# Mutating a nanobody against a universal stress protein

The target, a universal stress protein or one domain of it: MYQRILVPVDDSETSHRALDEAIKFAQDQRAKVRLISVVDLAQFSWGGTEFLDTADLQASLRDAGRKTLQEAQARLKALAVEAETQLVETWGGRVANLIVQEAASWQADIIVMGTHGWSGLDHLILGSVAEGVVRISDVPILMIRSRR

The starting nanobody: QVQLVESGGGVVQTGDSLMLSCTVSGHLSNFSILGWFRQTPRKQREFVAAIFWGGPTGIYGNSVKGRFTVSRDNAKNMVYLRMNSLKPEDTAVYFCAVRPFSLLGGFSEPDYSYWGQGTQVTVSS

Predicted complex (target, then binder):
């Protein structure tokens, strides 16, 4: 039924659990998986410091994204699930929009994702990215919560 | 959730080298950025150096570029700051910090971070 599964990953616990469910789903459906990681290359500030020499920051963000995708892909390969990867770069764009755009351009049948990213704000049912994807997606979404 | 403990501070002479360590308790994603800040009684907290947990490239403040090196050891859950050619102006309390940086499922919160308690570095003239 589902043949093309899009899985956004960010190396969070919830993202890892979403990946686990996506693997089961892909094995059951004999589906292809596309893993994406979104990196925002816009200017970055931390602790009152604005990082104006952004080349090193951008390189570091790309490296973190590539490493996340490589680790996720290796996990799928170990379980005989075919997966392709895409690093999605943005300069200030909304992450939910980019996920939905990638689903459309790759013709995904379903998006499998975690309810929260790294921050895991426990008082909310959905993180802001997950909520955004739910609001604008044209395809079914399988949401995975982290264990308590 | 994330706890940071700095070590390696002390009193050294101008021109000496010193290495600070930061032990991290808790899980870190590849997108976590870890950094060093320093504080003197008379000045605002100053950015020193940073490194992503998932990448090798250090990012440096202008006052320390070329003299300091930030590095990490993921297997040991540690971040280091090697400080060479120390000057009296480097005297400060040095803080290790981490900023979780997620593009997926997280909030678009302004700068939030976990901070260590700091370690004193004193450089005598």
């Amino acid at each position: 039924m589902y043949q093309r599964i899009l899985v956004p990953v960010d190396d969070s616990e919830t993202s890892h659990r979403a990946l686990d469910e996506a693997i089961k789903f892909a094995q059951d459906q004999r589906a292809k998986v596309r893993l994406i990681s979104v990196v925002d290359l816009a200017q970055f500030s931390w602790g009152g410091t604005e990082f104006l020499d952004t080349a090193d920051l951008q390189a570091s963000l790309r490296d973190a994204g590539r490493k996340t995708l490589q680790e996720a892909q290796a996990r799928l390969k170990a379980l005989a699930v075919e997966a392709e990867t895409q690093l999605v770069e943005t300069w200030g764009g909304r992450v939910a929009n980019l996920i939905v755009q990638e689903a459309a351009s790759w013709q995904a049948d379903i998006i499998v994702m975690g309810t929260h990213g790294w921050s895991g704000l426990d008082h909310l049912i959905l993180g802001s990215v997950a909520e955004g994807v739910v609001r604008i997606s044209d395809v079914p979404i399988l949401m995975i919560r982290s264990r308590r | 959730q994330v706890q940071l403990v700095e070590s390696g501070g002390g009193v050294v002479q101008t021109g000496d080298s010193l290495m600070l360590s930061c032990t991290v308790s808790g899980h870190l994603s590849n997108f976590s950025i870890l950094g060093w800040f320093r504080q003197t009684p008379r000045k605002q907290r100053e950015f020193v150096a940073a490194i992503f947990w998932g990448g090798p490239t250090g990012i440096y403040g202008n006052s320390v570029k070329g003299r300091f090196t930030v590095s990490r050891d993921n297997a040991k859950n540690m971040v280091y700051l090697r400080m060479n050619s120390l000057k009296p102006e480097d005297t400060a309390v040095y803080f290790c910090a981490v900023r979780p940086f997620s593009l997926l499922g997280g909030f678009s919160e302004p700068d939030y971070s976990y901070w260590g308690q700091g370690t004193q570095v004193t450089v005598s003239s």

The site combined an aromatic stretch (target F44, W46 and F51), a helical face running from D56 to E71, and the region around P8 to D11. The binder met the aromatic stretch with its framework and CDR loops, the helix mainly with CDR1 and CDR2, and P8 to D11 with CDR1 and CDR3. Numbering is sequential along each chain, without an antibody scheme.

Every structure and binding outcome here was computed, not measured. Each variant was compared with the current lead, initially the starting nanobody.

## R99F and G106D

With R99F and G106D in CDR3, the binder was predicted to hold the target just as firmly, so neither was kept. F99 preserved the arginine's packing against target F44 and W46 but lost its hydrogen bond to the target S45 backbone. D106 only grazed the target. The bulk at position 99 may have mattered more than that bond.

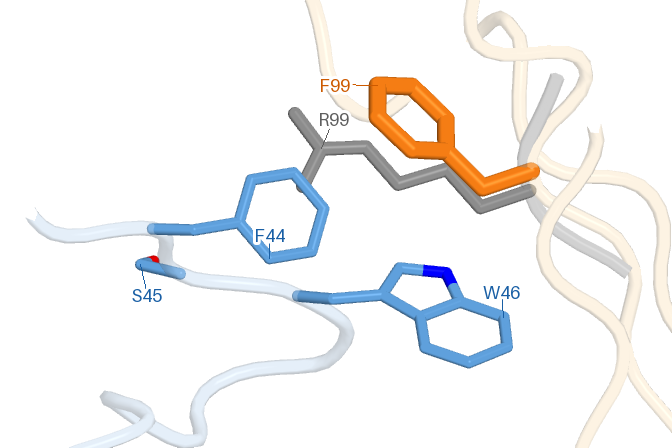
R99F beside target F44, S45 and W46, with the old side chain gray, the new one orange and target residues blue. Only one of the repeated predictions is pictured each time, with dashes for its possible hydrogen bonds; the text follows the consensus of the predictions, so the two can differ.

## P56S

Given P56S in CDR2, the binder was predicted to bind better, and this became the current lead. Proline had merely rested against target D63, whereas serine hydrogen-bonded to it. A hydroxyl suits an acidic neighbor, which probably explains the gain. Binder F31 also picked up contact with target L61.

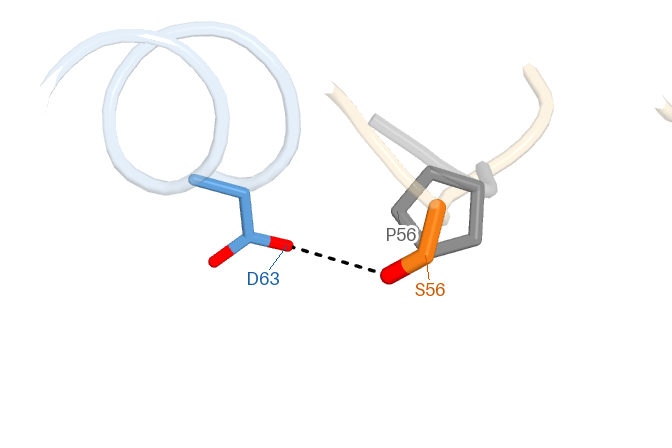
P56S beside target D63.

## S29N and S113D

With S29N and S113D included, the binder was expected to outbind the current lead, and both were carried forward. N29 in CDR1 lay against target D11, and D113 in CDR3 hydrogen-bonded to target W46, as the serines had done. A carboxylate may accept the indole NH better than a hydroxyl does, but neither mutation was tested alone. Elsewhere, binder F47 reached target W46, and binder F52 and T57 gained hydrogen bonds to target S60 and D63, respectively.

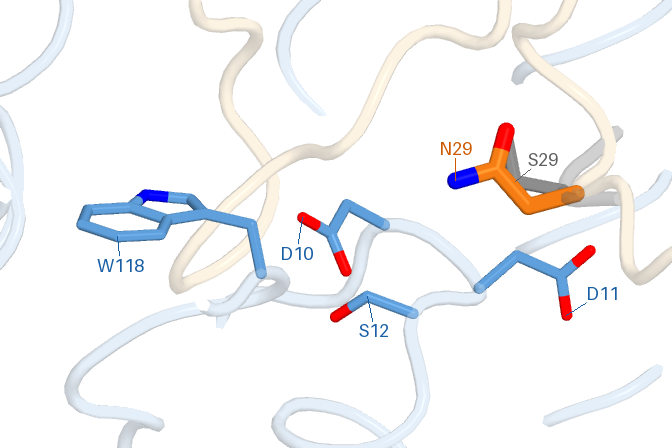
S29N beside target D10, D11, S12 and W118.

## S56P and T57I

Introducing S56P and T57I into CDR2 lowered the predicted affinity, and the pair was dropped. Both old residues had hydrogen-bonded to target D63. P56 only brushed it, while I57 kept its contacts with target A59 and S60 but lost D63. Leaving that carboxylate without these partners was a plausible cost.

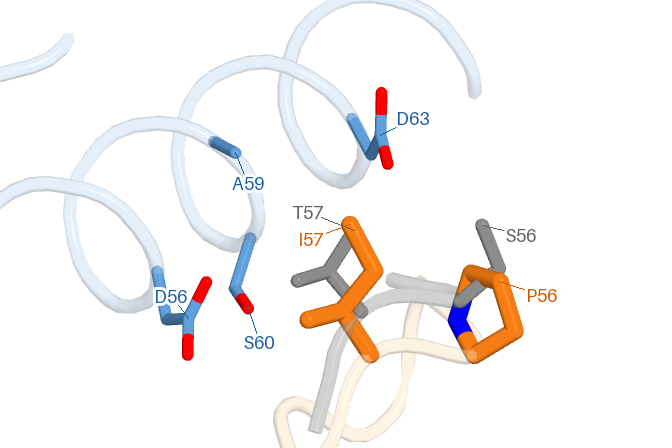
S56P and T57I beside target D56, A59, S60 and D63.

## S56P

With the current lead as the baseline, S56P alone sharply lowered the predicted affinity, so serine stayed. Proline still touched target D63, but with neither a hydroxyl nor a backbone NH, it could not replace serine's hydrogen bonds. Binder F52 also lost its backbone bond to target S60. The contacts did not explain why this fared worse than the preceding pair.

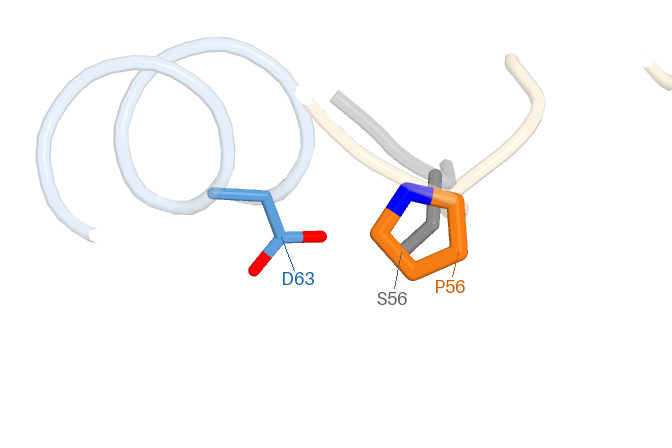
S56P beside target D63.

## G54I and F107W

With G54I and F107W, the modelled binder held the target far less firmly, and both were discarded. In CDR2, I54 pressed against target D63, A64 and K67, which glycine had only skimmed. In CDR3, F107 had nestled against the nonpolar target residues P8, V95 and V129, but W107 found no stable contact. Binder F52 and S56 also lost backbone bonds to the helix. Either larger side chain could have disturbed the fit.

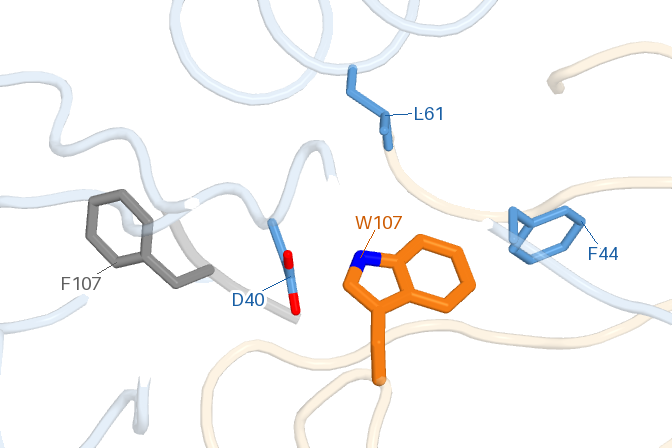
F107W with target D40, F44 and L61, the old binder overlaid on the new pose.

## T57I

Given T57I alone, the binder was expected to bind about as before, and threonine was retained. Isoleucine, also branched at its beta carbon, preserved the packing against target A59 and S60 and the backbone bond to S60. It lost the bonds to target D63, which therefore seemed dispensable at binder position 57 while S56 remained.

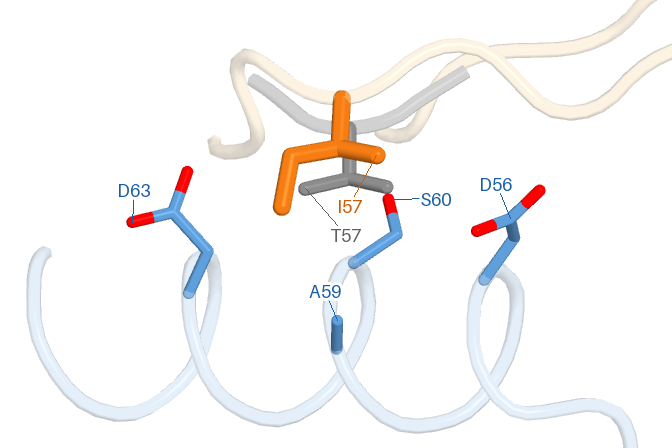
T57I beside target D56, A59, S60 and D63.

## L34F

With L34F included in CDR1, the binder was predicted to underperform the current lead, which was kept. Both side chains made only glancing contact with target W46. However, binder F47 and A50 lost contact with W46, and binder F37 with target G47. The larger ring may have acted indirectly, shifting the surface that cradled the tryptophan.

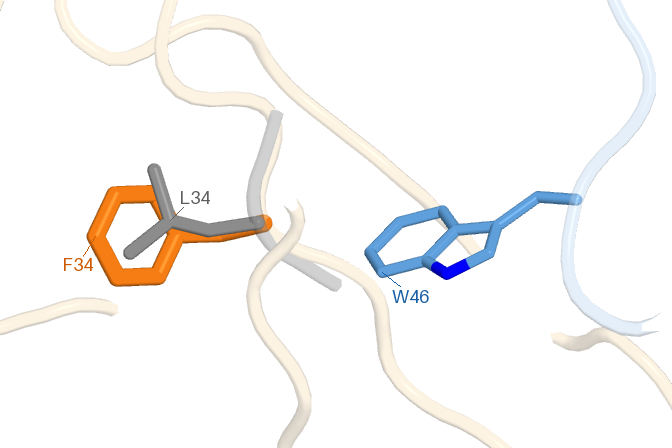
L34F beside target W46.

## T57I and P100G

Introducing T57I and P100G left the predicted affinity about the same, and neither was adopted. I57 again kept target A59 and S60 and gave up D63. Position 100 in CDR3 had no lasting target contact as proline or glycine. Binder F52 gained contact with target A64, while binder F47 and A50 lost W46, so those losses did not always carry a penalty.

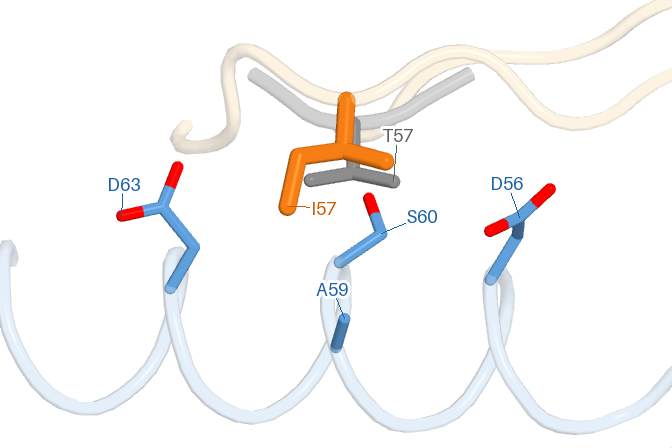
T57I beside target D56, A59, S60 and D63.

## L103R and E109K

Relative to the current lead, L103R and E109K in CDR3 kept the predicted affinity near baseline and were not retained. L103 had grazed target D10, and R103 only grazed target D40, forming no salt bridge. K109 lost the glutamate's hydrogen bond to target S128 and found no replacement. Both positions appeared peripheral to binding.

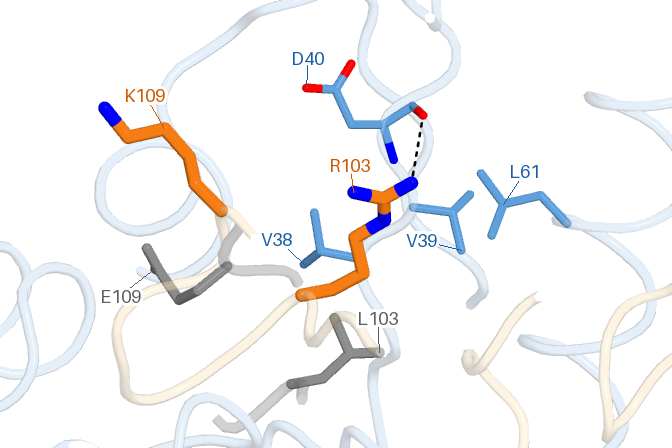
L103R and E109K with target V38, V39, D40 and L61, the old binder overlaid on the new pose.

## F52I and A97G

With F52I and A97G, the binder was predicted to hold the target more firmly, and this became the current lead. In CDR2, I52 kept contact with target L57 and S60 but lost L61 and the backbone bond to S60. In CDR3, G97 hardly reached target W46, which alanine had lain against. Smaller side chains may have eased crowding, but the contacts did not account for the gain, and neither mutation was isolated.

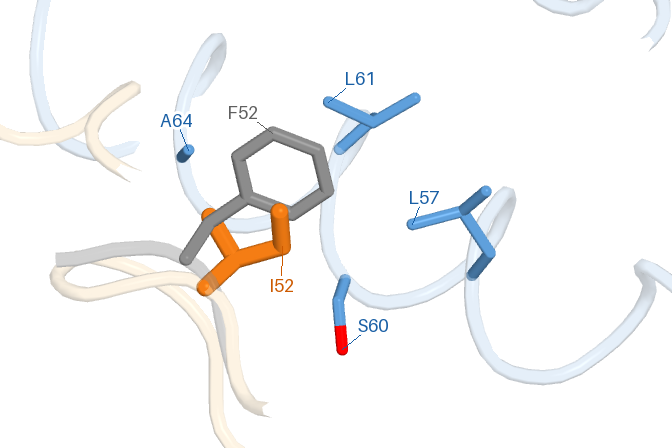
F52I beside target L57, S60, L61 and A64.

## S56G and D113Y

Given S56G and D113Y, the binder was expected to bind far worse, and the lead stood. G56 lost the hydrogen bond to target D63, and Y113 lay against target W46 without the aspartate's hydrogen bond. A salt bridge between binder K65 and target D53 evidently did not compensate. Both lost bonds could have contributed.

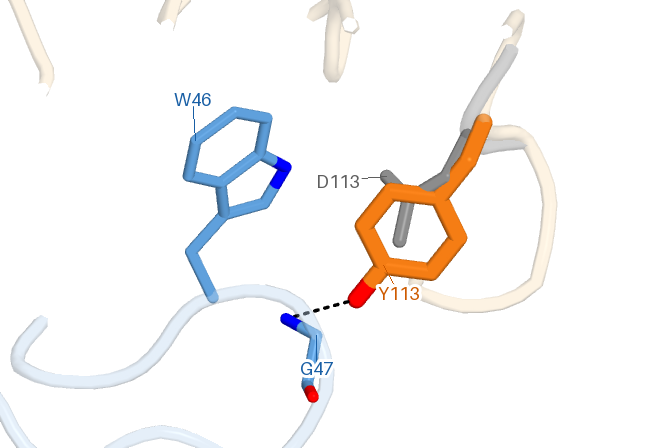
D113Y beside target W46 and G47.

## R99N

With R99N included, the binder was predicted to fall short of the current lead, so arginine stayed. Arginine had lain along target W46 and hydrogen-bonded to the target S45 backbone. Asparagine lost that bond and scarcely reached the ring. Since phenylalanine had been tolerated alongside G106D, reduced coverage of W46 seemed the likelier cause.

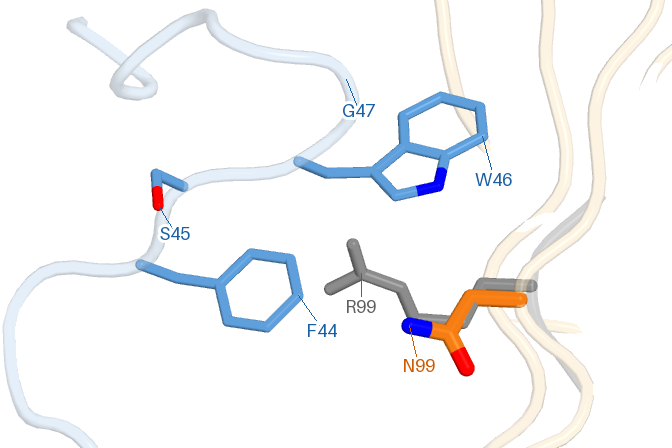
R99N beside target F44, S45, W46 and G47.

## G97K and D113E

Introducing G97K and D113E lowered the predicted affinity, and both were dropped. K97 restored contact with target W46 but brought a long, charged side chain to it. E113, one methylene longer than aspartate, lost the hydrogen bond to W46 and only brushed target G47. Crowding, the lost bond or both may have been responsible.

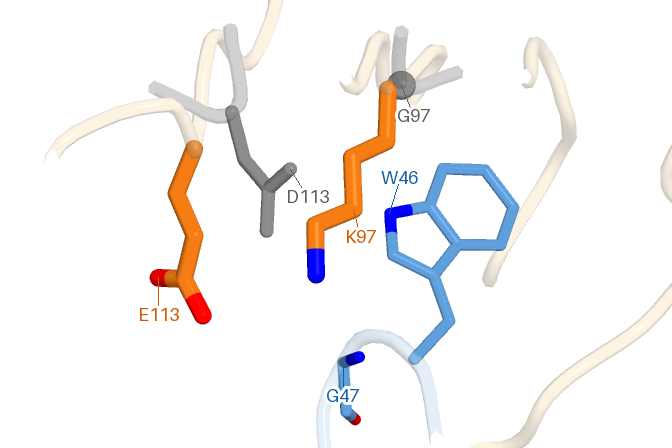
G97K and D113E beside target W46 and G47.

## I33N

Against the current lead, I33N in CDR1 greatly lowered the predicted affinity and was discarded. Isoleucine had contacted both target F44 and W46, whereas asparagine kept only W46. A polar amide probably suited this aromatic patch poorly. New contacts from binder F101 to target Q43 and binder G106 to target S128 did not offset the loss.

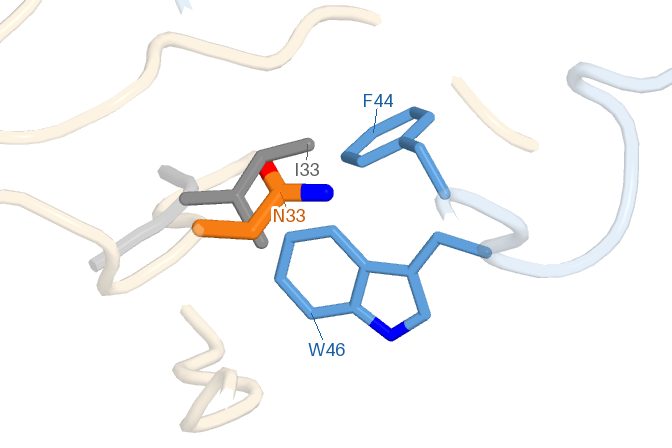
I33N beside target F44 and W46.

## R99D

With R99D, the modelled binder held the target less firmly, so arginine again stayed. Aspartate touched target W46 but lost the bond to the target S45 backbone. The pose shifted, bringing binder F107 to target V9 and binder E109 to target H116. As with asparagine, a short polar side chain seemed a poor substitute for a broad one.

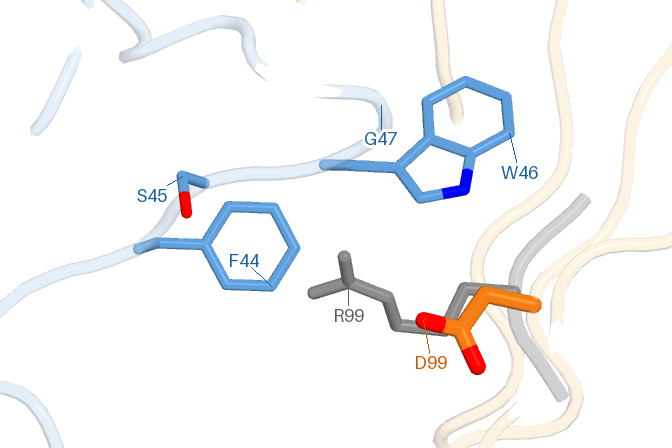
R99D beside target F44, S45, W46 and G47.

## The final design

The best design carried S29N, F52I, P56S, A97G and S113D. It was predicted to bind far better than the starting nanobody, with a confidently modelled interface.

Its sequence: QVQLVESGGGVVQTGDSLMLSCTVSGHLNNFSILGWFRQTPRKQREFVAAIIWGGSTGIYGNSVKGRFTVSRDNAKNMVYLRMNSLKPEDTAVYFCGVRPFSLLGGFSEPDYDYWGQGTQVTVSS

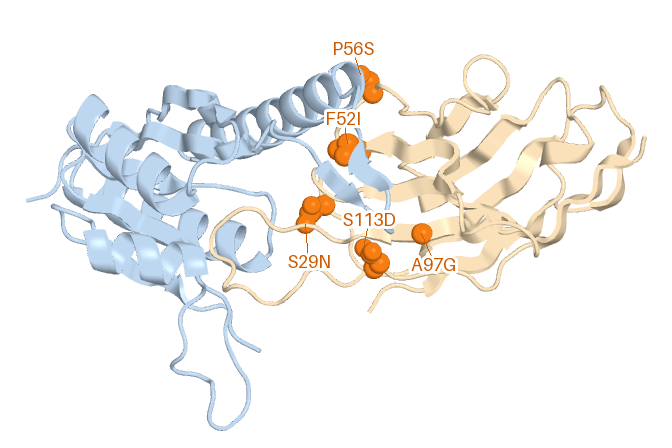
The whole final complex, with the target pale blue, the binder pale orange and side chains that differ from the start as orange spheres.

## What this target wants from a binder

The predictions favored a largely hydrophobic cradle for target W46, formed by binder I33, F37, F47, A50 and W115, with I33 also reaching target F44. They preferred a large side chain at binder position 99. The best design also had glycine at 97 and a short hydrogen-bond acceptor at 113, although those were tested only in pairs.

Along the target helix, the clearest predicted preference was for serine at binder position 56, bonding to target D63. Binder position 57 accepted threonine or isoleucine, and hydrophobic I52 and I59 covered target L57. Binder N30, F31 and L104 held the region around target D10 and D11 but were never varied.

The predictions disfavored proline at binder position 56, asparagine at 33, short polar residues at 99 and phenylalanine at 34. More tentatively, they argued against glycine at 56 and added bulk at 54, 97, 107 and 113.